A tyrosine on a loop of the target, dihydroneopterin aldolase from a Thermoplasmatota archaeon, stood out in this binding site. The starting design, a 68-residue minibinder, met it and a nearby proline with its first helix, while its second helix lay mostly against helical parts of the target.

Target sequence: MEKKKTESDKTSKKMKEGEKYFDCTDKERISFELGIKLGALFHQFIGTPVSSKNLKMLEDSIEKTTESQAFVKSAEVKINAPRSVEENEVGPFRYTTLTEEMIEAEVVVRYKNLKAVGKMEYIDEMSYPLMYIESIEKI

Starting binder: DDDDDAAAFFYFLIRILFFLFFLLFFNDDDNDDDDGGDGDAISEKKKDAIKHLLDLVAFILDEYRQSQ

The predicted pose of the binder on its target:
Amino acid sequence: MEKKKTESDKTSKKMKEGEKYFDCTDKERISFELGIKLGALFHQFIGTPVSSKNLKMLEDSIEKTTESQAFVKSAEVKINAPRSVEENEVGPFRYTTLTEEMIEAEVVVRYKNLKAVGKMEYIDEMSYPLMYIESIEKI
Amino acid sequence: DDDDDAAAFFYFLIRILFFLFFLLFFNDDDNDDDDGGDGDAISEKKKDAIKHLLDLVAFILDEYRQSQ
């Protein structure tokens, strides 16, 4: 959804009516929306069975679901599955569950004349999966 | 062992199906863009997301069935 979601090409009456409830700057608003989208991406898919055969479909599903959300311009997702899933596919179905350590994601959100890029990734130096705002820029 | 796997897959499926129903039922029908403009880009993104989710569910179900 472009900046055209605002006044000229307003798509949803409910979103327009909701703007009055936000007592914040545009920069604060876009940061809030980005945080919700990263959290939703994470919350909806953690626990999904992951196999080498479904990995690409899972990545695509997360991307498309996230891109269907308001203000989202793009989502890119990579799942770093454990090597054991790939090496043990002979025989009975082998899977793991999707965890936050496995997900790398980049989500781009646009609100009015602002663009924000958010990331989700495991930071090796921290031994920690981190969600953060990489940048907010005027466009 | 196999019973635990079945419970995990059914729980995942129920969660995703509930999410799909959320997307379908809470699609905003108060849309006033029915004047013939090209305001259906969001609707297409939601349709595409639903298709991807349905395909994923079908694929995971088939993987589970083949493992039994």
């Amino acid at each position: 959804m472009e900046k055209k979601k605002t006044e000229s090409d307003k798509t949803s009456k409910k979103m327009k009516e909701g703007e009055k409830y936000f007592d914040c700057t545009d920069k604060e608003r876009i940061s809030f929306e980005l945080g919700i989208k990263l959290g939703a991406l994470f919350h909806q898919f953690i626990g999904t069975p992951v196999s080498s055969k479904n990995l690409k479909m899972l990545e695509d599903s997360i991307e498309k679901t996230t891109e269907s959300q308001a203000f989202v311009k793009s989502a890119e997702v990579k799942i770093n599955a454990p090597r054991s899933v790939e090496e043990n596919e002979v025989g009975p179905f082998r899977y793991t569950t999707l965890t936050e350590e496995m997900i790398e994601a980049e989500v781009v959100v646009r609100y009015k004349n602002l663009k924000a890029v958010g990331k989700m990734e495991y930071i090796d130096e921290m031994s920690y999966p981190l969600m953060y705002i990489e940048s907010i820029e005027k466009i | 062992d196999d019973d635990d796997d079945a419970a995990a897959f059914f729980y995942f499926l129920i969660r995703i199906l509930f999410f799909l129903f959320f997307l379908l039922f809470f699609n905003d029908d108060d849309n006033d863009d029915d004047d013939g403009g090209d305001g259906d880009a969001i609707s297409e993104k939601k349709k595409d997301a639903i298709k991807h989710l349905l395909d994923l569910v079908a694929f995971i179900l088939d993987e589970y069935r083949q493992s039994q």

That tyrosine was the target's Tyr95, and the proline its Pro49. Every structure and binding effect described here was predicted by computation, not measured. Each candidate was built from and compared with the baseline, the best design up to that point.

## Candidate 1: A8I

A8I gave a better predicted binder and became the baseline. In the binder's first helix, Ala8 had only grazed target Tyr95, whereas isoleucine packed against both Tyr95 and Thr97, and the pose shifted. The larger hydrophobic side chain probably filled space that a methyl group could not reach.

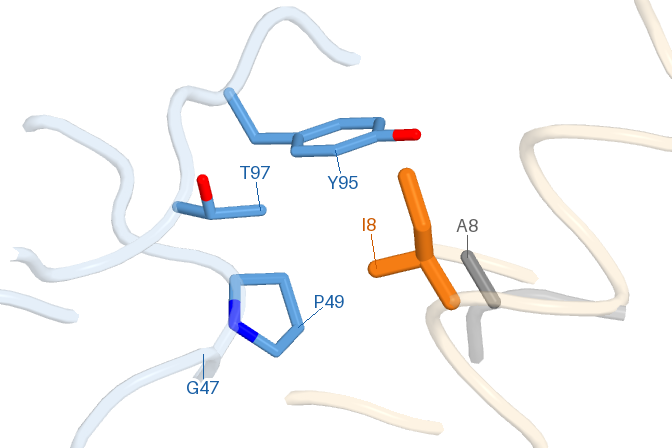
A8I, with the old side chain in gray, the new one in orange, and target Gly47, Pro49, Tyr95 and Thr97 in blue. Each close-up shows one of several predicted models, with close polar atoms joined by dashes; only those that persist from model to model count as bonds in the text.

## Candidate 2: F9Y/D40H

With F9Y/D40H, predicted affinity was higher, and both substitutions were carried forward. Binder Phe9, in the first helix, had touched target Pro49, Phe93 and Tyr95; tyrosine kept Pro49 and Tyr95 but lost Phe93. Binder loop position 40 made no lasting contact before or after. These contacts did not explain the gain, and neither substitution was tested alone.

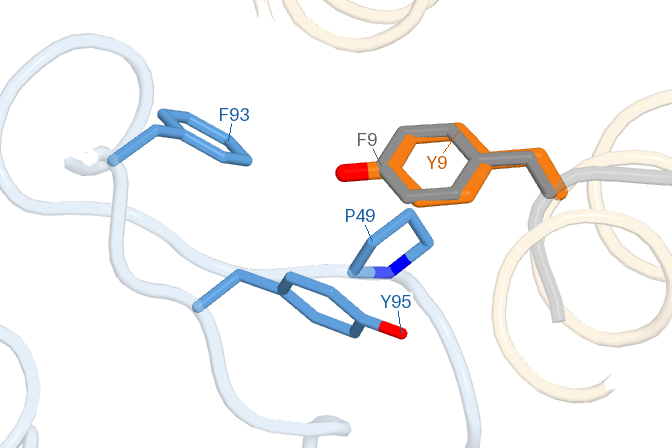
F9Y beside target Pro49, Phe93 and Tyr95.

## Candidate 3: I8L

I8L underperformed the baseline in silico, so the binder kept Ile8. Both isomers lay against target Pro49, Tyr95 and Thr97, leaving no lost contact to account for the difference. Isoleucine branches closer to the backbone, and that shape may have fitted this surface more snugly.

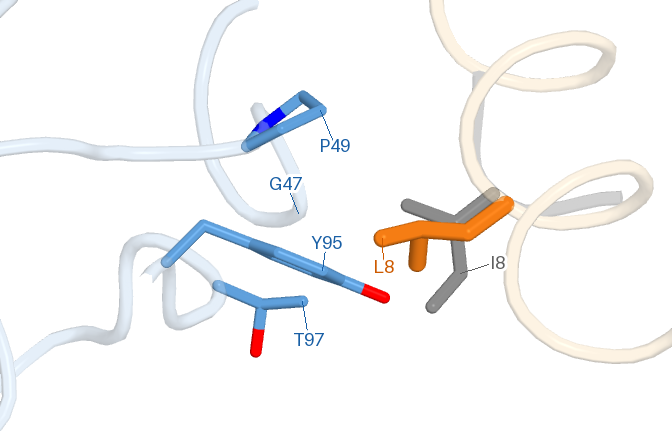
I8L near target Pro49, Tyr95 and Thr97.

## Candidate 4: D30W/H52Q

D30W/H52Q was predicted to bind about as well as the baseline and was not kept. In the binder's second helix, His52 had packed against target Asp60, Ser61 and Lys64, with a backbone hydrogen bond to Ser61. Glutamine retained that packing and hydrogen-bonded to target Ser61 and the Met57 backbone, but binder Ala49 lost target Lys64. In the binder's loop, Asp30 had brushed target Thr11 through Lys14, while tryptophan found no stable partner.

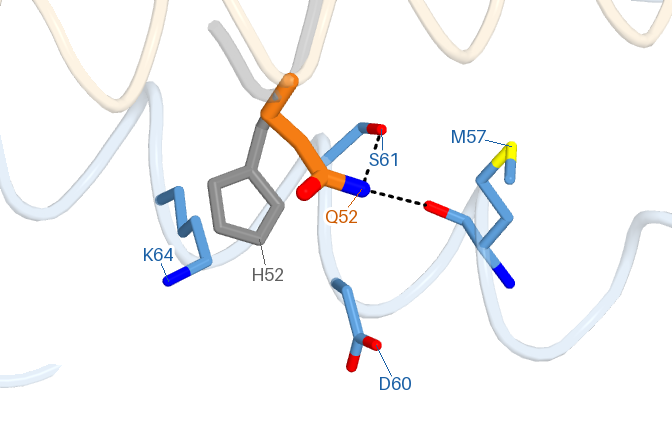
H52Q among target Met57, Asp60, Ser61 and Lys64.

## Candidate 5: D32A/D35G/H52Q

D32A/D35G/H52Q left predicted affinity about the same, and the baseline stood. Alanine at binder loop position 32 removed a negative charge near target Asp9, and binder position 35 stayed out of contact. Binder Gln52 again bonded to target Ser61 and the Met57 backbone, and the pose shifted. Easing a possible charge repulsion brought no evident benefit in this combination.

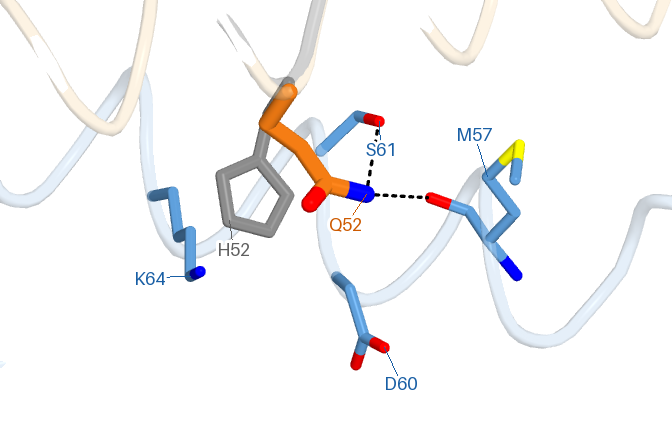
H52Q with target Met57, Asp60, Ser61 and Lys64.

## Candidate 6: F12Y/F19W/E63Q

F12Y/F19W/E63Q was a far poorer predicted binder and was discarded. It could not be placed reliably on the target, so its contacts were unknown. In the baseline, binder Phe12 had rested on target Thr48 and Pro49, and binder Phe19 on target Gln44 and Thr65. Binder Glu63 had hydrogen-bonded to target Ser51 and Asn54 and touched Phe93. Extra bulk on the first helix or the loss of a charged acceptor on the second could have been responsible.

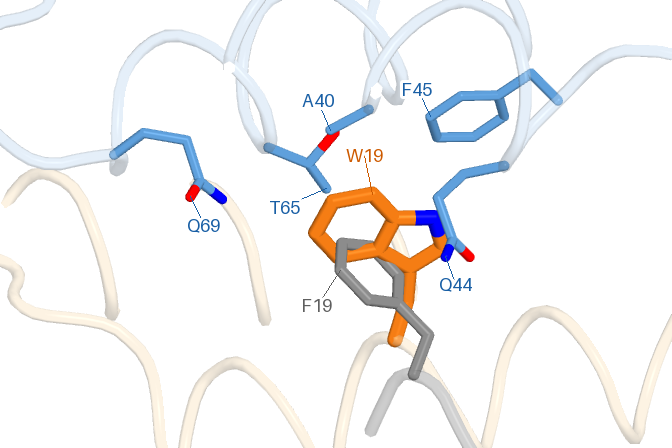
F19W near target Gln44, Phe45, Thr65 and Gln69.

## Candidate 7: K45E/F59W/I60V

By the model, K45E/F59W/I60V was far less likely to bind, and it was dropped. No dependable pose emerged. Along the binder's second helix, Lys45 had met target Ser68, Phe59 had covered target Lys53, Asn54 and Met57, and Ile60 had touched target Asn54. A reversed charge, a larger ring and a shorter aliphatic group arrived together, so their effects could not be separated.

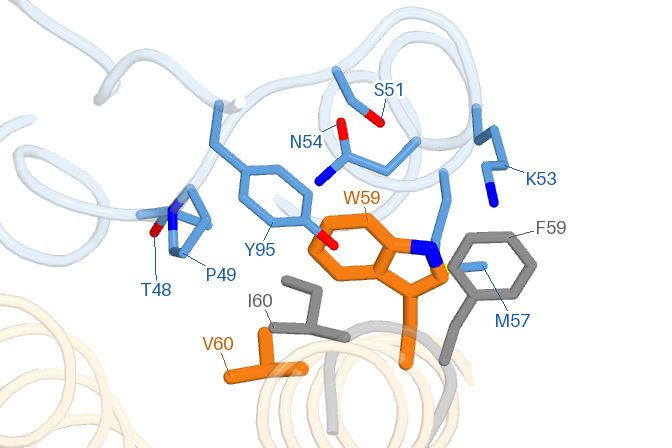
F59W/I60V near target Pro49, Ser51, Lys53, Asn54 and Met57.

## Candidate 8: Y9G/D32S/L56E

Predicted affinity was far lower for Y9G/D32S/L56E, which was rejected. Its position on the target was uncertain. Glycine removed the binder ring that had lain on target Pro49 and Tyr95, and it also tends to destabilize helices. Glutamate put a charge where binder Leu56 had packed against hydrophobic target Met57 and Leu58. Either could plausibly have outweighed removing binder Asp32 from the vicinity of target Asp9.

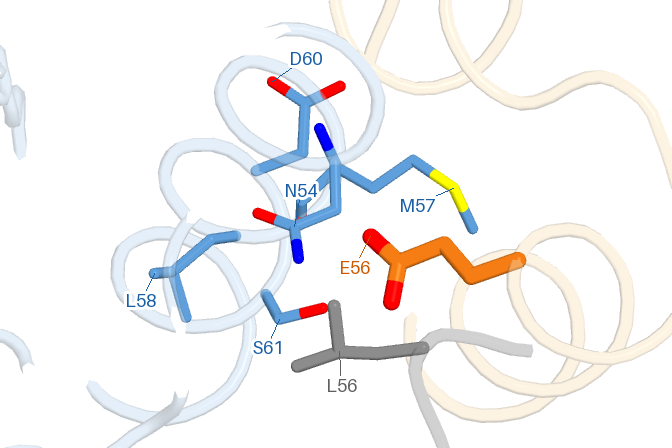
L56E, with the variant laid onto the earlier design's pose, near target Asn54, Met57, Leu58 and Ser61.

## Candidate 9: D2K/F19L/D34G

D2K/F19L/D34G outperformed the baseline in silico and replaced it. Binder Leu19 sat against target Gln44 and Thr65, as phenylalanine had, while binder positions 2 and 34 had no persistent contact in either form. Elsewhere, binder Arg15 gained packing with target Gln44, and binder Asp48 with target Lys64, though binder Ala49 and Leu53 lost target Thr65. The smaller leucine may have let the helices settle differently, but the gain belonged to the substitutions as a set.

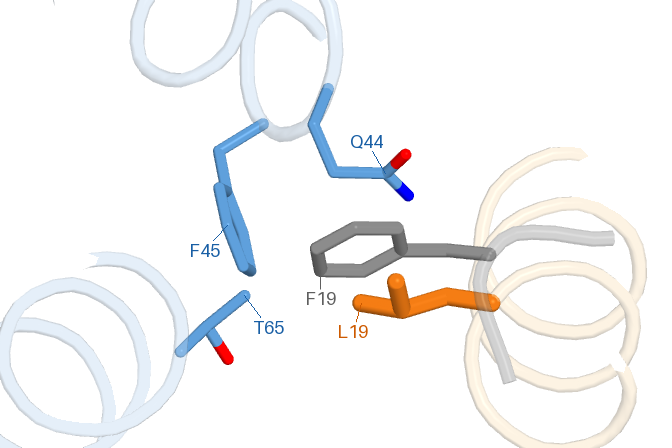
F19L beside target Gln44, Phe45 and Thr65.

## Candidate 10: D35G/I42L

D35G/I42L roughly matched the baseline in silico and was not adopted. Neither binder position 35, in the loop, nor 42, in the second helix, engaged the target steadily before or after, which probably explained the tolerance.

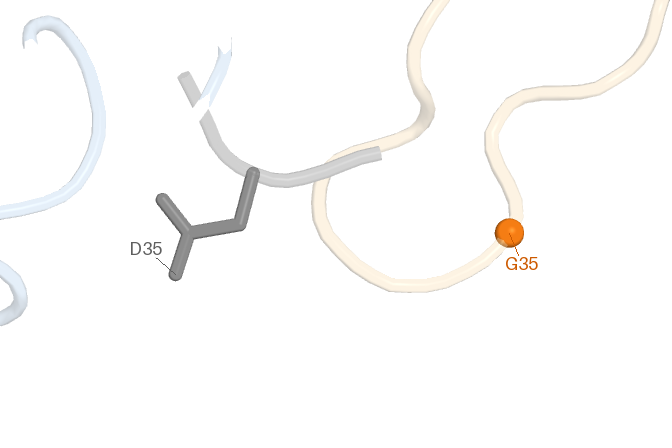
D35G, with the old binder laid onto the new pose and no target residue close enough to draw.

## Candidate 11: D30W

D30W alone made little difference to predicted affinity and was left out. Binder Asp30 had no regular partner in this baseline, whereas tryptophan reached target Phe71. An aromatic contact from a loop may have repaid little more than the cost of holding that loop in place.

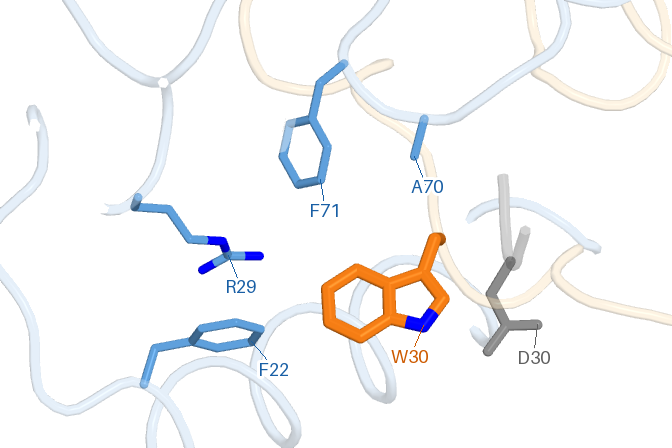
D30W, with the old binder laid onto the new pose, near target Phe22, Arg29, Ala70 and Phe71.

## Candidate 12: Y9W/K45S

Y9W/K45S was predicted to bind far worse and was set aside. Binder Tyr9 had packed against target Pro49 and Tyr95, but tryptophan held no steady contact, perhaps because it was too large. Binder Ser45 still touched target Ser68 but lacked lysine's hydrogen bond to the target's Val72 backbone. Binder Arg15 also lost its bond to the backbone of target His43 and its packing against Gln44. Both helices thus gave up contacts, and neither substitution could be singled out.

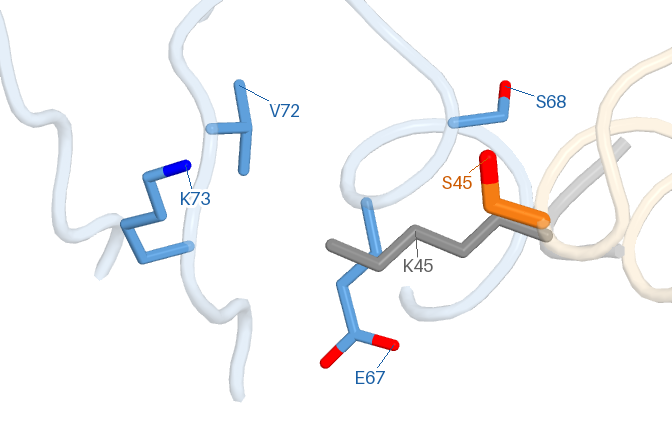
K45S near target Glu67, Ser68, Val72 and Lys73.

## Candidate 13: D35G/I42L/H52Q

D35G/I42L/H52Q was about as likely to bind as the baseline, by the model, and was not retained. Binder positions 35 and 42 remained off the interface. Binder Gln52 added its hydrogen bond to the target's Met57 backbone, while binder Asp48 lost its packing and salt bridge with target Lys64. The gain and loss may have cancelled.

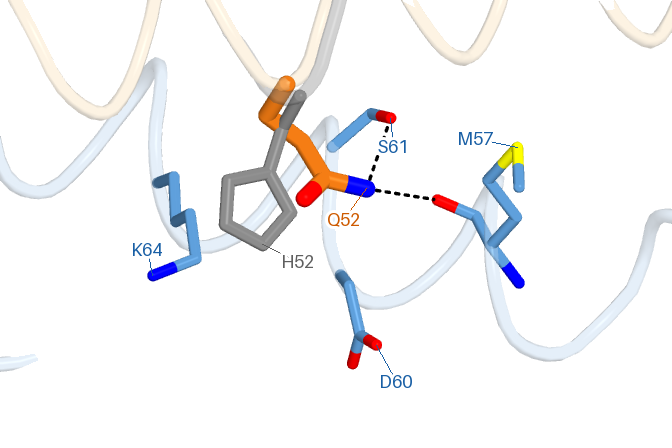
H52Q beside target Met57, Asp60, Ser61 and Lys64.

## Candidate 14: D35G

On its own, D35G left predicted affinity essentially unchanged, so the binder kept Asp35. Neither residue made sustained contact with the target, suggesting that the charge at this loop position mattered little.

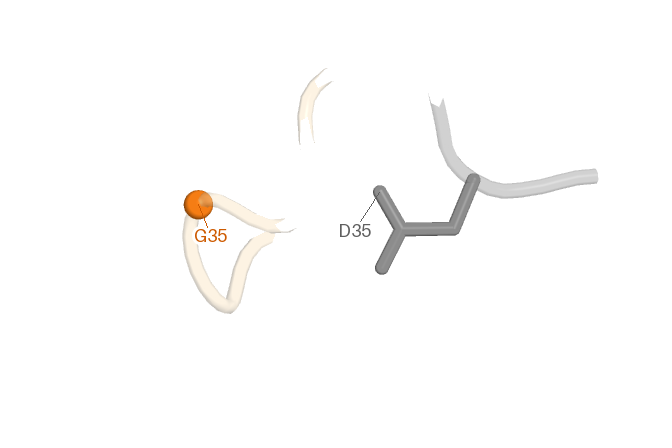
D35G, shown with the old binder laid onto the new pose and no target residue within drawing distance.

## Candidate 15: N31L

N31L performed on a par with the baseline in silico and was not carried forward. This binder loop position had no stable target contact as either asparagine or leucine, so the added hydrophobic surface apparently went unused.

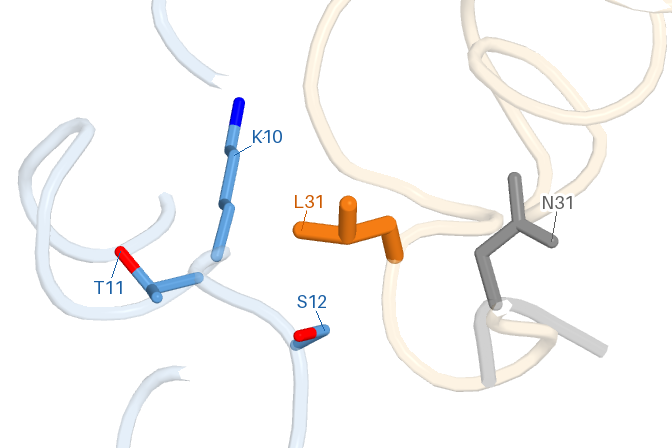
N31L with target Lys10, Thr11 and Ser12.

## Candidate 16: N31L/D35G

Combining the two as N31L/D35G gave a comparable predicted binder, and the baseline stayed. Binder Leu31 now touched target Ser12, while binder Gly35 remained free. As with tryptophan at binder position 30, a new loop contact brought no clear advantage.

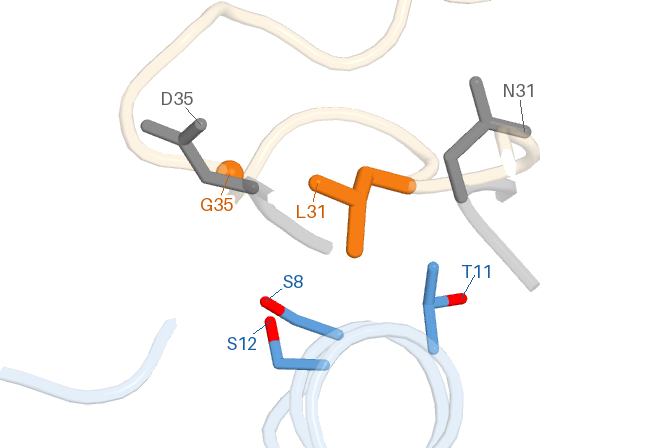
N31L/D35G with target Ser8, Thr11 and Ser12.

## Candidate 17: H52Q

H52Q by itself was predicted to bind about equally well, and the binder kept His52. Glutamine preserved packing against target Asp60, Ser61 and Lys64 and bonded to Ser61 and the Met57 backbone. Binder Asp48 again lost its packing and salt bridge with target Lys64. Every candidate carrying H52Q had come out level, suggesting that either polar side chain suited this spot.

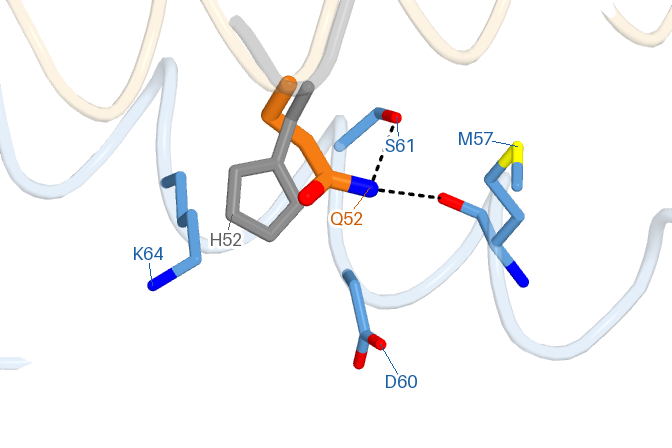
H52Q near target Met57, Asp60, Ser61 and Lys64.

## Candidate 18: R15Y/L19F/L53I

R15Y/L19F/L53I had lower predicted affinity and was rejected. Binder Arg15 had hydrogen-bonded to the backbone of target His43, Gln44 and Ile46, whereas tyrosine made no lasting contact. Binder Phe19 added target Phe45 to Gln44 and Thr65, and binder Ile53 touched that same phenylalanine, as leucine had.

The pose shifted, bringing binder Ile16 onto target Phe45 and binder Ile60 onto target Pro49. Binder Ile8 lost target Pro49, binder Lys45 its bond to target Val72, and binder Asp48 its packing against target Lys64. Losing arginine's hydrogen bonds was a plausible cause, though R15Y was never tested alone.

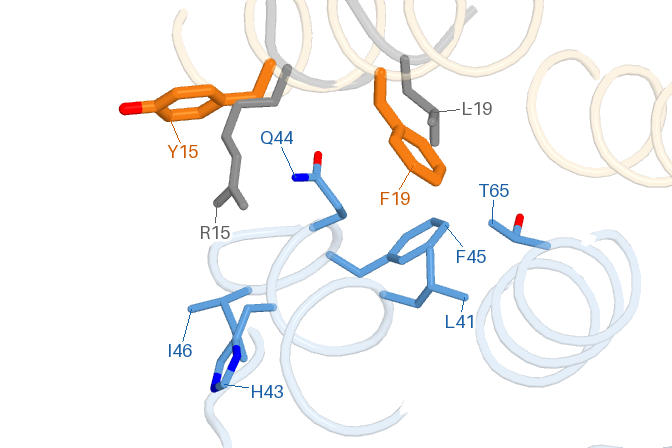
R15Y/L19F near target His43, Gln44, Phe45, Ile46 and Thr65.

## Candidate 19: F59L

With F59L, predicted affinity stayed about level, and the baseline was retained. In the binder's second helix, leucine kept phenylalanine's packing against target Asn54 and Met57 but lost Lys53, while binder Asp55 gained target Met57. An aromatic ring therefore seemed dispensable here.

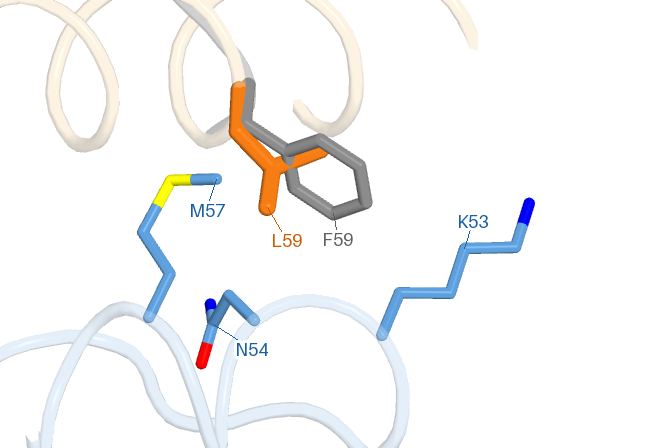
F59L beside target Lys53, Asn54 and Met57.

## What the predictions favored

The best design was candidate 9, carrying D2K/A8I/F9Y/F19L/D34G/D40H relative to the start. It was a far better predicted binder than the starting design, and its interface was modelled with confidence.

Final binder: DKDDDAAIYFYFLIRILFLLFFLLFFNDDDNDDGDGGDGHAISEKKKDAIKHLLDLVAFILDEYRQSQ

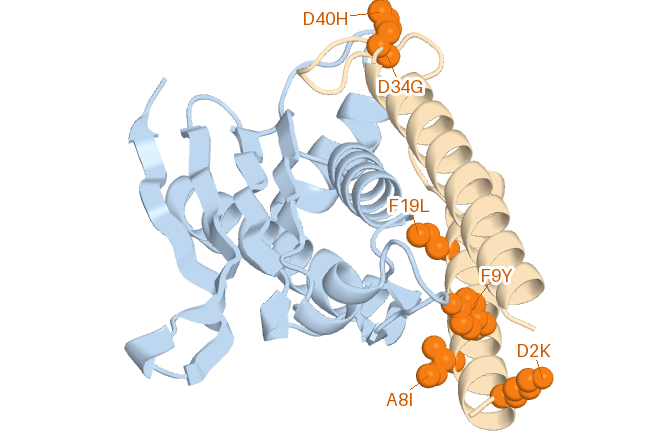
The whole final complex, with the target in pale blue, the binder in pale orange, and side chains that differ from the start as orange spheres.

On the binder's first helix, the predictions favored close hydrophobic packing around target Pro49 and Tyr95. Isoleucine at binder position 8 beat both alanine and leucine, and it worked alongside the rings of Tyr9 and Phe12. Binder Asp5 hydrogen-bonded to target Tyr95, binder Arg15 supplied donors to the target backbone, and a medium-sized binder Leu19 covered target Gln44 and Thr65.

On the second helix, the favored design set hydrophobic Leu53, Leu56, Phe59 and Ile60 against the target surface formed by Phe45, Asn54, Met57 and Leu58. Charged binder residues flanked them: Lys45 reached the backbone of target Val72, Asp48 paired with target Lys64, and Glu63 bonded to target Ser51 and Asn54. The binder tolerated glutamine at 52 and leucine at 59, while substitutions at loop positions 30, 31 and 35 offered no predicted gain.

The predictions argued against glycine or tryptophan at binder position 9, tyrosine at 12, tryptophan at 19, a charge at 56, F59W with I60V, and replacing Arg15, Lys45 or Glu63. Each of these warnings came from a candidate with several substitutions, so none was established individually.